Biochemist: The target is a DUF4924 domain-containing protein from Flammeovirgaceae.

Its sequence: MIIADKKKEDNICEYIIYIYQSEELLRAFNFNFDDIKEYVLKHITKLTEEEKEEVLNWHKELMKLMESEEVMKEGHCSLAQNEIDTITTIHEKLLKEDQDYLKIYQNAAPHIENNLKIADGLITNPIQICINGIFGLLLLRTRGKKVDDQTKEILNTFGDVLSYLAFKYKQQFY

The starting 72-residue minibinder: RIYEFSKDTLKYVATYLISFLIRESPKRKNKKLVKFLEEVFDYLQENDLDPEEIEAILRLLNKIKDYLEKQQ

In silico complex, binder last:
């Protein structure tokens, strides 16, 4: 059973974040699969050897995408970005026909607009803004950085948007 | 806060950081730290930790990371 497929069914936004974190893992280990096997997989005692090989192969395929798409040093490959496009399409539909979603999005909208201005054209997708915010929270936790209460509130609005989209994604595809 | 990451997501971040530190610790000739990190890894896997407990582990691991970086 592929762990990534389970995450995709459970919560598409956590699947996207799992891919982003896996890209960072590969970069941190310099794409050295002997090291990944020795330092990461060897210590995961709850997985069978067959499951560990499936995880290893999944990361090898991720590296192939990263290499072919020229994002080995930084950026994100199409495995994650295609799903962001999918939930963005859901977002656009819901803005037109779902009053509960509109209310959720309106809470986030001022913060999203501010972040779009800061991005200065490098990011134009409001859903990418939300994903980047939530992934940034994970990166801060990895580094032990504290998040002030104002930033927590902003990220909560991004989380609300993503949680609603993940719920609708699951309804549509599962 | 209702928009917390799942336990599995937080465990993956912690697993990544522990594994990275274990790889880097022999370069600093710190075998006691390697053994400690391996025990933290086992603890993380053997226990059903809540998100706050996993975050406490992440804070400790980042202090260890800072310590190792200062020894360069």
């Amino acid at each position: 059973m592929i762990i990534a497929d389970k995450k995709k069914e459970d919560n598409i936004c956590e699947y996207i974040i799992y891919i982003y974190q896996s890209e960072e893992l590969l970069r941190a280990f310099n794409f050295n699969f002997d090291d990944i096997k020795e330092y990461v997989l060897k210590h995961i005692t709850k997985l069978t050897e067959e499951e560990k090989e499936e995880v290893l192969n999944w990361h090898k395929e991720l590296m192939k995408l990263m290499e072919s798409e020229e994002v080995m040093k930084e950026g994100h490959c199409s495995l994650a970005q295609n799903e962001i496009d999918t939930i963005t399409t859901i977002h656009e539909k819901l803005l037109k026909e779902d009053q509960d979603y509109l209310k959720i999005y309106q809470n986030a909208a001022p913060h999203i607009e501010n972040n779009l201005k800061i991005a200065d054209g490098l990011i134009t997708n409001p859903i990418q803004i939300c994903i980047n915010g939530i992934f940034g929270l994970l990166l801060l936790r990895t580094r032990g950085k504290k998040v002030d209460d104002q930033t927590k509130e902003i990220l909560n609005t991004f989380g609300d948007v993503l949680s609603y989209l993940a719920f609708k994604y699951k309804q549509q595809f599962y | 806060r209702i928009y917390e990451f799942s336990k599995d997501t937080l465990k993956y971040v912690a697993t990544y950081l522990i594994s990275f530190l274990i790889r880097e610790s022999p370069k600093r000739k710190n075998k006691k730290l390697v053994k400690f990190l391996e025990e933290v890894f086992d603890y993380l896997q053997e226990n059903d930790l809540d998100p706050e407990e996993i975050e406490a582990i992440l804070r400790l691991l980042n202090k260890i990371k800072d310590y190792l970086e200062k020894q360069q």

Where do they meet?

Structural biologist: At a mostly helical site, where the target's nonpolar L25, F29, I44 and L138 lie among charged residues such as E14, D35 and R141. The binder presents an N-terminal loop and three helices. All structures and binding outcomes here are computed, not measured.

Biochemist: With that binder as the template, what do S19V in helix 1 and F41S in helix 2 do?

Structural biologist: The predicted effect is strongly negative. V19 reaches the target's F29 and H43 but loses serine's hydrogen bond to the Y39 backbone. S41 hydrogen-bonds to target H43 but gives up the ring's packing against I44. Either change could be responsible, and neither is kept.

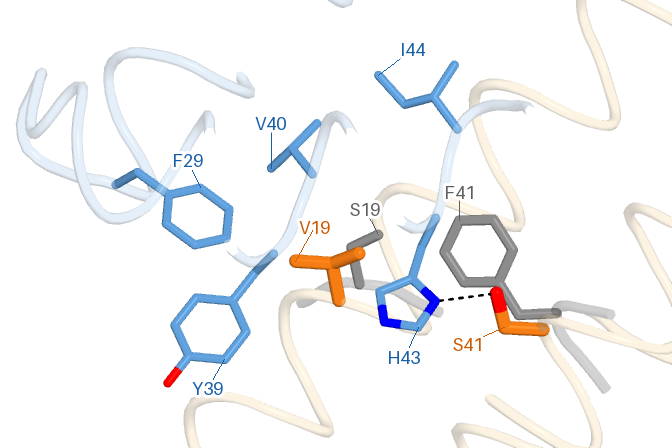
S19V and F41S near target F29, Y39, H43 and I44, with old side chains gray, new ones orange and target residues blue. Only one of the repeated predictions is pictured each time, with dashes for its possible hydrogen bonds; the text follows the consensus of the predictions, so the two can differ.

Biochemist: What about Y16Q and S19G, both in helix 1?

Structural biologist: Their predicted effect is positive, so this variant becomes the template. Q16 leaves the target's A28, stays against L25 and hydrogen-bonds to Q21. G19 only grazes target F29, Y39 and V40, while binder E38 now meets target H43. The new hydrogen bond or the reduced bulk may help.

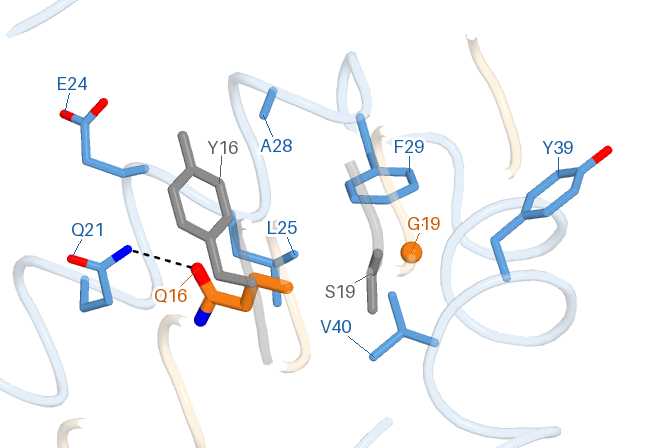
Y16Q and S19G beside target Q21, L25, A28, F29, Y39 and V40.

Biochemist: And Q16I, with N62A in helix 3?

Structural biologist: The predicted effect is neutral, and the template stays. I16 still rests against the target's Q21 and L25, and A62 against its R143. The hydrogen bonds to target Q21 and the T142 backbone disappear, which suggests they are dispensable.

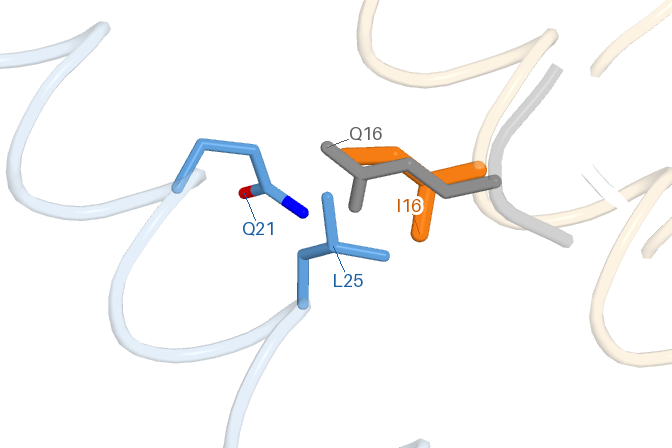
Q16I beside target Q21 and L25.

Biochemist: How does I2D in the loop fare with G19V?

Structural biologist: Strongly negative in the prediction, so both are dropped. D2 forms a salt bridge with target K152, but binder E55 loses its bridge to target R141. V19 presses on the target's Y39 and V40. Valine here again accompanies a large setback, perhaps because its branched side chain needs too much room.

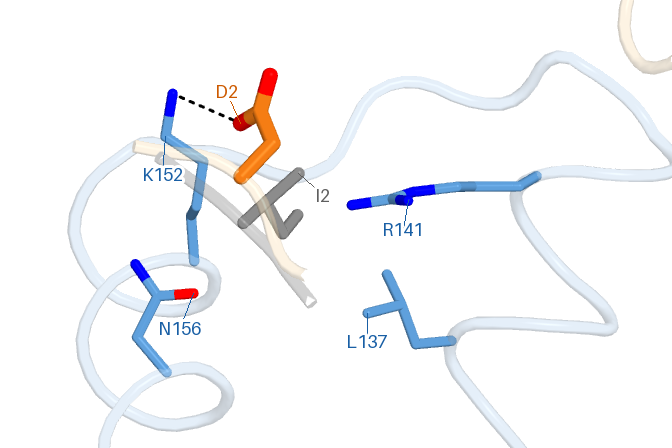
I2D among target L137, R141, K152 and N156.

Biochemist: Suppose F5R in the loop joins Y12E in helix 1 and E55W in helix 3.

Structural biologist: The predicted effect is strongly negative, and the variant is discarded. It cannot be placed reliably on the target, so its contacts are unknown. In the template, F5 covers the target's I134, L137 and L138, Y12 hydrogen-bonds to its S22 and H59, and E55 pairs with its R141. Replacing rings with charges, and a charge with a ring, plausibly disrupts these patches.

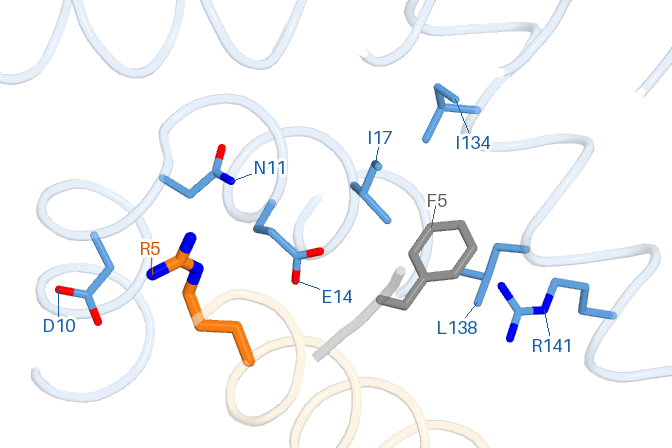
F5R, with the variant overlaid on the template's pose, near target E14, I134, L138 and R141.

Biochemist: What of R1D at the terminus, with Q16M and R23V in helix 1?

Structural biologist: These have a large negative predicted effect and are not kept. D1 cannot make arginine's salt bridge to target D160, and M16 retains target L25 but not Q21. V23 still touches the target's D35 and Y39, but loses the D35 salt bridge, the F29 contact and the hydrogen bond to the A28 backbone. Lost charge pairing probably contributes.

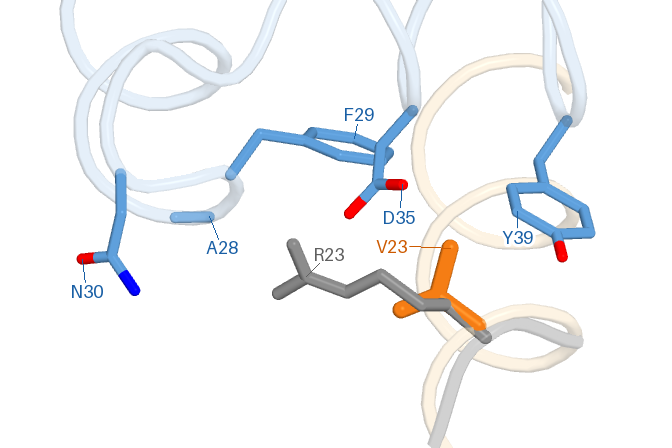
R23V beside target A28, F29, D35 and Y39.

Biochemist: And I2S, with V13A and Q16I in helix 1?

Structural biologist: Here the predicted effect is positive, giving a new template. S2 gives up packing against target K152, and A13 only brushes target Q21, which I16 contacts without glutamine's hydrogen bond. The binder's T9 backbone now hydrogen-bonds to that Q21, and its F5 and Y12 reach target R141 and L25, respectively. A smaller residue 13 may let the helix settle, though that change is not isolated.

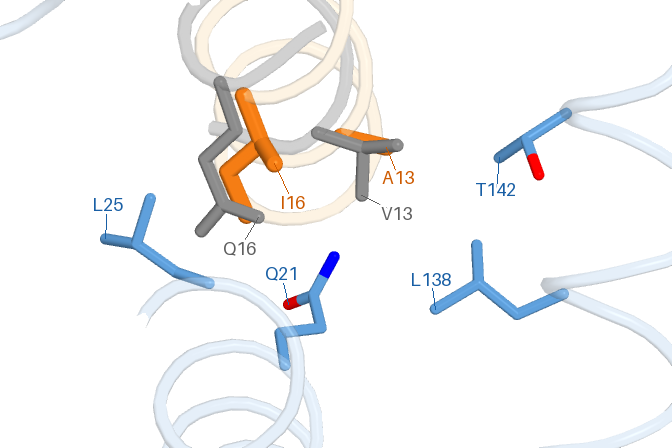
Q16I and V13A near target Q21, L25, L138 and T142.

Biochemist: What happens with Y3L in the loop, plus I16Q and F20R in helix 1?

Structural biologist: The predicted effect is negative, so the template holds. L3 keeps the target's L137 but shifts from I134 and G159 toward K152 and L155, losing backbone hydrogen bonds to R141 and N156. Q16 hydrogen-bonds to the target's Q21 backbone, and R20 adds target A28 to its F29 contact. A less secure loop may outweigh those gains.

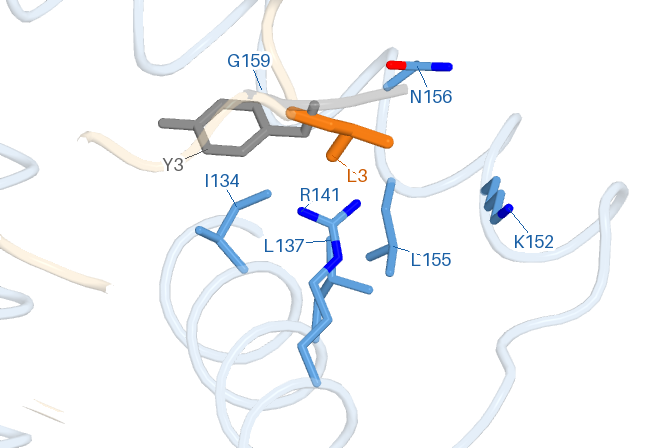
Y3L among target I134, L137, K152, L155, N156 and G159.

Biochemist: How about I16Y and G19K, with R59K in helix 3?

Structural biologist: That variant is strongly negative in the prediction and is set aside. Y16 trades target Q21 for A28 and F29, K19 lies against target Y39, and K59 loses arginine's contact with target G144. The binder's Y12, R23 and E38 also lose packing, as though added bulk displaced helix 1.

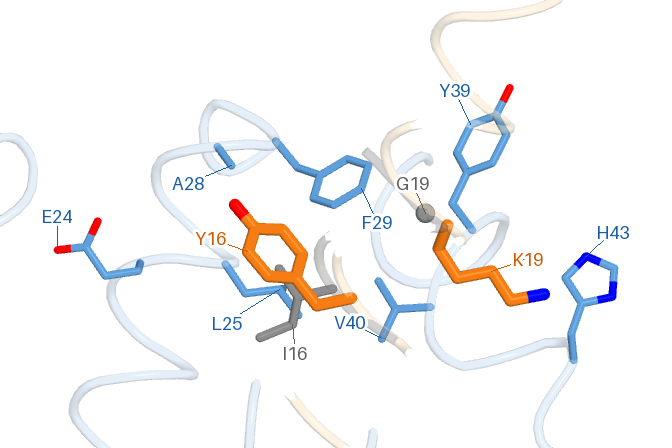
I16Y and G19K beside target L25, A28, F29 and Y39.

Biochemist: And Y3F and F5L in the loop, with L58M in helix 3?

Structural biologist: Their predicted effect is neutral, and none is carried forward. F3 rearranges toward the target's N11, C13 and E14, keeping I134 and G159. L5 still covers target I134, L137 and L138, and M58 takes over leucine's contact with target T142. The loop appears to tolerate some nonpolar replacements.

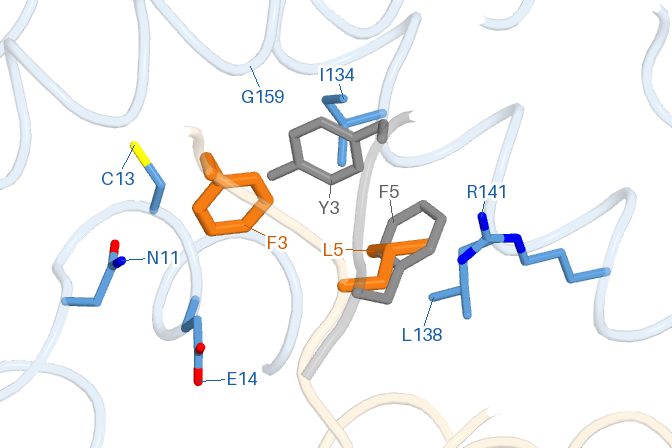
Y3F and F5L, with the template overlaid on the new pose, near target N11, C13, E14, I134 and L138.

Biochemist: What do Y3S, Y12V and I16M give?

Structural biologist: A negative predicted effect, leaving the template as it is. S3 hydrogen-bonds to target N156 but abandons I134 and L137. V12 keeps the target's Y18 and Q21, yet loses L25 and the hydrogen bonds to S22 and H59. M16 contacts the same residues as isoleucine, so the missing rings seem the likelier cause.

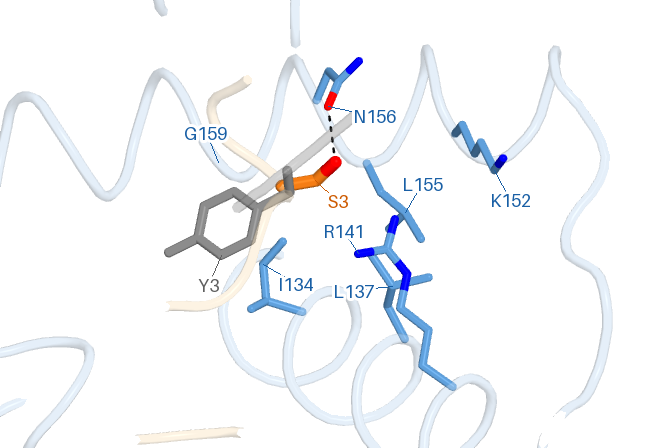
Y3S among target I134, L137, L155 and N156.

Biochemist: Consider L10A, Y12F and T15V, all in helix 1.

Structural biologist: The predicted effect is negative, and they are dropped. A10 loses a faint contact with target L138, while V15 stays against target I44. F12 preserves most of the ring packing, but without a hydroxyl it cannot hydrogen-bond to the target's S22 and H59. That hydroxyl may matter, although it is not removed alone.

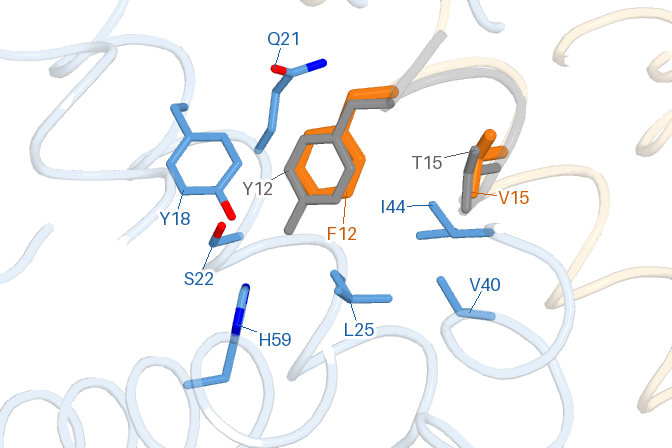
Y12F and T15V beside target Y18, S22, L25, I44 and H59.

Biochemist: What about L17M, Q45M and N62A, one in each helix?

Structural biologist: Together they have a positive predicted effect and enter the template. M17 just reaches target T142, whereas leucine has no stable contact. M45 stays against target I44 and A62 against target R143, but their hydrogen bonds to the target backbone at T45 and T142 go. Binder E55 gains packing against target R141. These contacts do not clearly explain the gain.

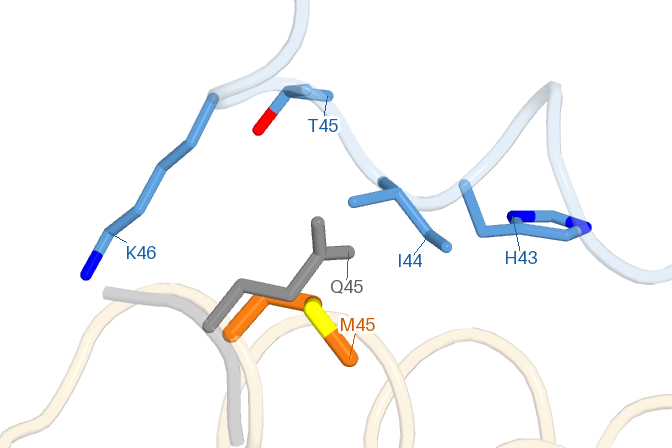
Q45M beside target H43, I44, T45 and K46.

Biochemist: And F20Y, R23F and R59K?

Structural biologist: The prediction is negative, so none is adopted. Y20 adds target A28, and K59 loses a glancing contact with target G144. F23 keeps arginine's packing partners but forfeits the salt bridge to the target's D35 and the hydrogen bond to its A28 backbone. An uncharged ring probably suits that acidic neighbor poorly.

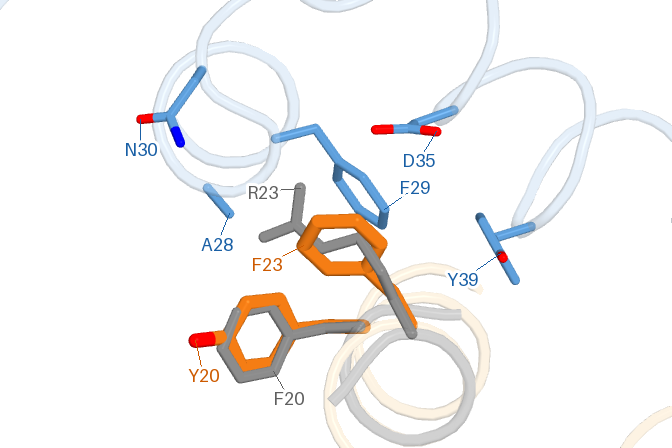
R23F and F20Y near target A28, F29, D35 and Y39.

Biochemist: How do K11E, R23K and P26V fare in helix 1?

Structural biologist: The predicted effect is positive, and this variant becomes the template. K11 sits near the like-charged target K46, whereas E11 forms a salt bridge with it. K23 keeps the bridge to target D35 without the A28 hydrogen bond. V26 skims target Y39, and removing proline may steady the helix. The charge reversal is a plausible contributor, but the changes share the credit.

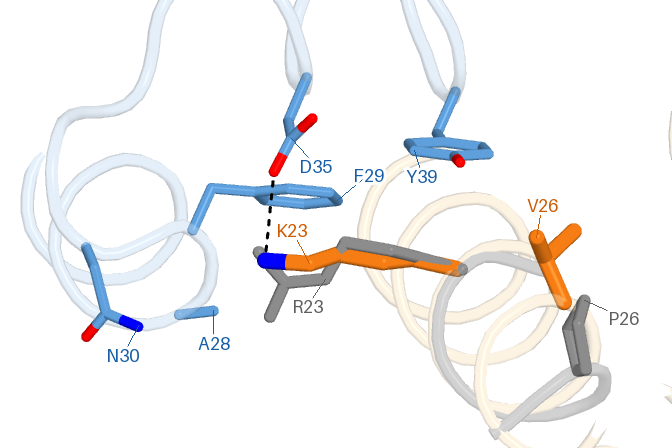
R23K and P26V near target A28, F29, D35 and Y39.

Biochemist: What of R1S and S2I in the loop, with V40I in helix 2?

Structural biologist: Their predicted effect is neutral, so the template is unchanged. S1 loses the salt bridge to target D160 but keeps its backbone hydrogen bond to target N156. Binder residue 2 remains peripheral, and residue 40 has no lasting target contact either way. The terminal bridge seems optional, though a new hydrogen bond from binder T9 to target E14 may compensate.

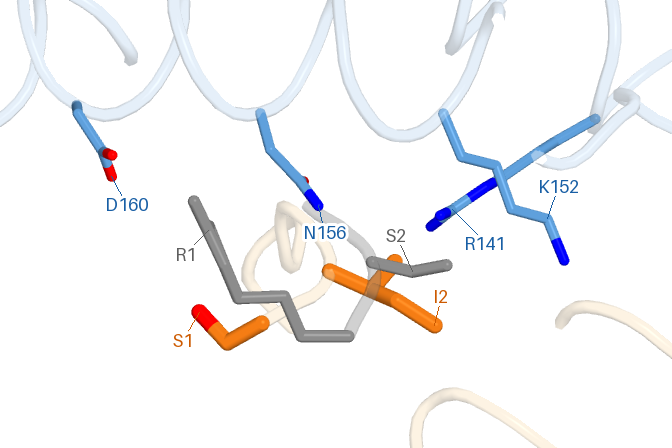
R1S and S2I beside target R141, K152, N156 and D160.

Biochemist: And T9H in helix 1 with F41H in helix 2?

Structural biologist: The predicted effect is strongly negative, and neither is kept. H9 gains contacts with the target's E14, I17 and Y18, but binder S6 loses its hydrogen bond to that E14. H41 holds target H43 while losing V40 and I44. Crowding at position 9 or poorer nonpolar packing at 41 could be responsible.

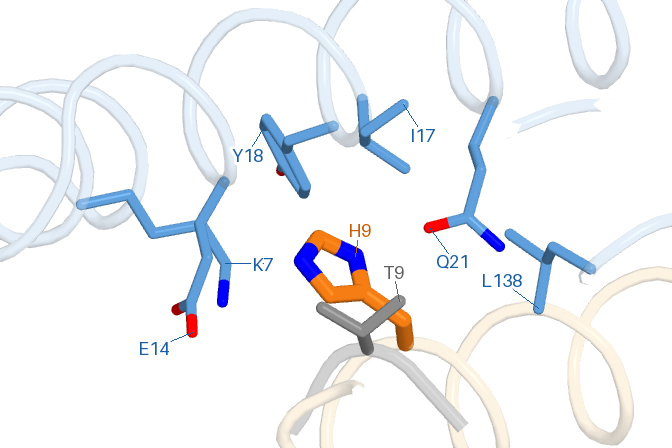
T9H among target E14, I17, Y18, Q21 and L138.

Biochemist: Which design is best overall?

Structural biologist: The current template, which is predicted to bind far better than the start. It carries I2S, K11E, V13A, Y16I, L17M, S19G, R23K, P26V, Q45M and N62A.

Its sequence: RSYEFSKDTLEYAATIMIGFLIKESVKRKNKKLVKFLEEVFDYLMENDLDPEEIEAILRLLAKIKDYLEKQQ

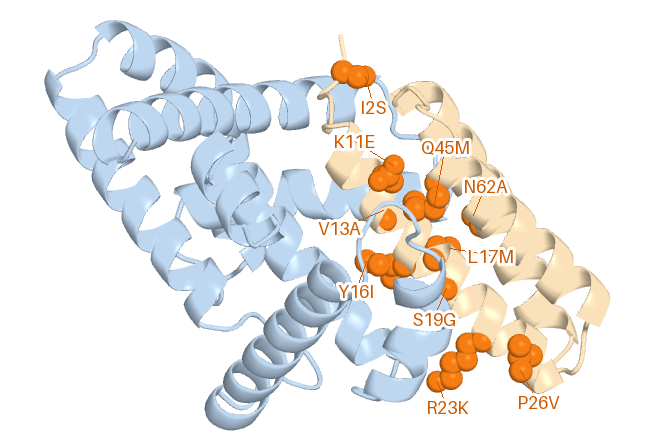
The whole final complex, with the target pale blue, the binder pale orange and side chains that differ from the start as orange spheres.

Biochemist: So what does this target want from a binder?

Structural biologist: Since the changes come in groups, each preference is an inference. In the loop, the predictions favor an aromatic residue at 3 and a nonpolar one at 5, covering the target's I134 patch. In helix 1, they favor tyrosine at 12 for target S22 and H59, isoleucine at 16 against target L25, phenylalanine at 20 against target F29, and small residues at 9, 13 and 19. The preferred charges are negative at 11, facing target K46, and positive at 23, facing target D35. The best design also sets F41 and M45 against target I44 and pairs E55 with target R141.

The predictions argue against adding bulk at binder positions 9 or 19, stripping the ring from 3 or the hydroxyl from 12, neutralizing 23, or making 41 polar.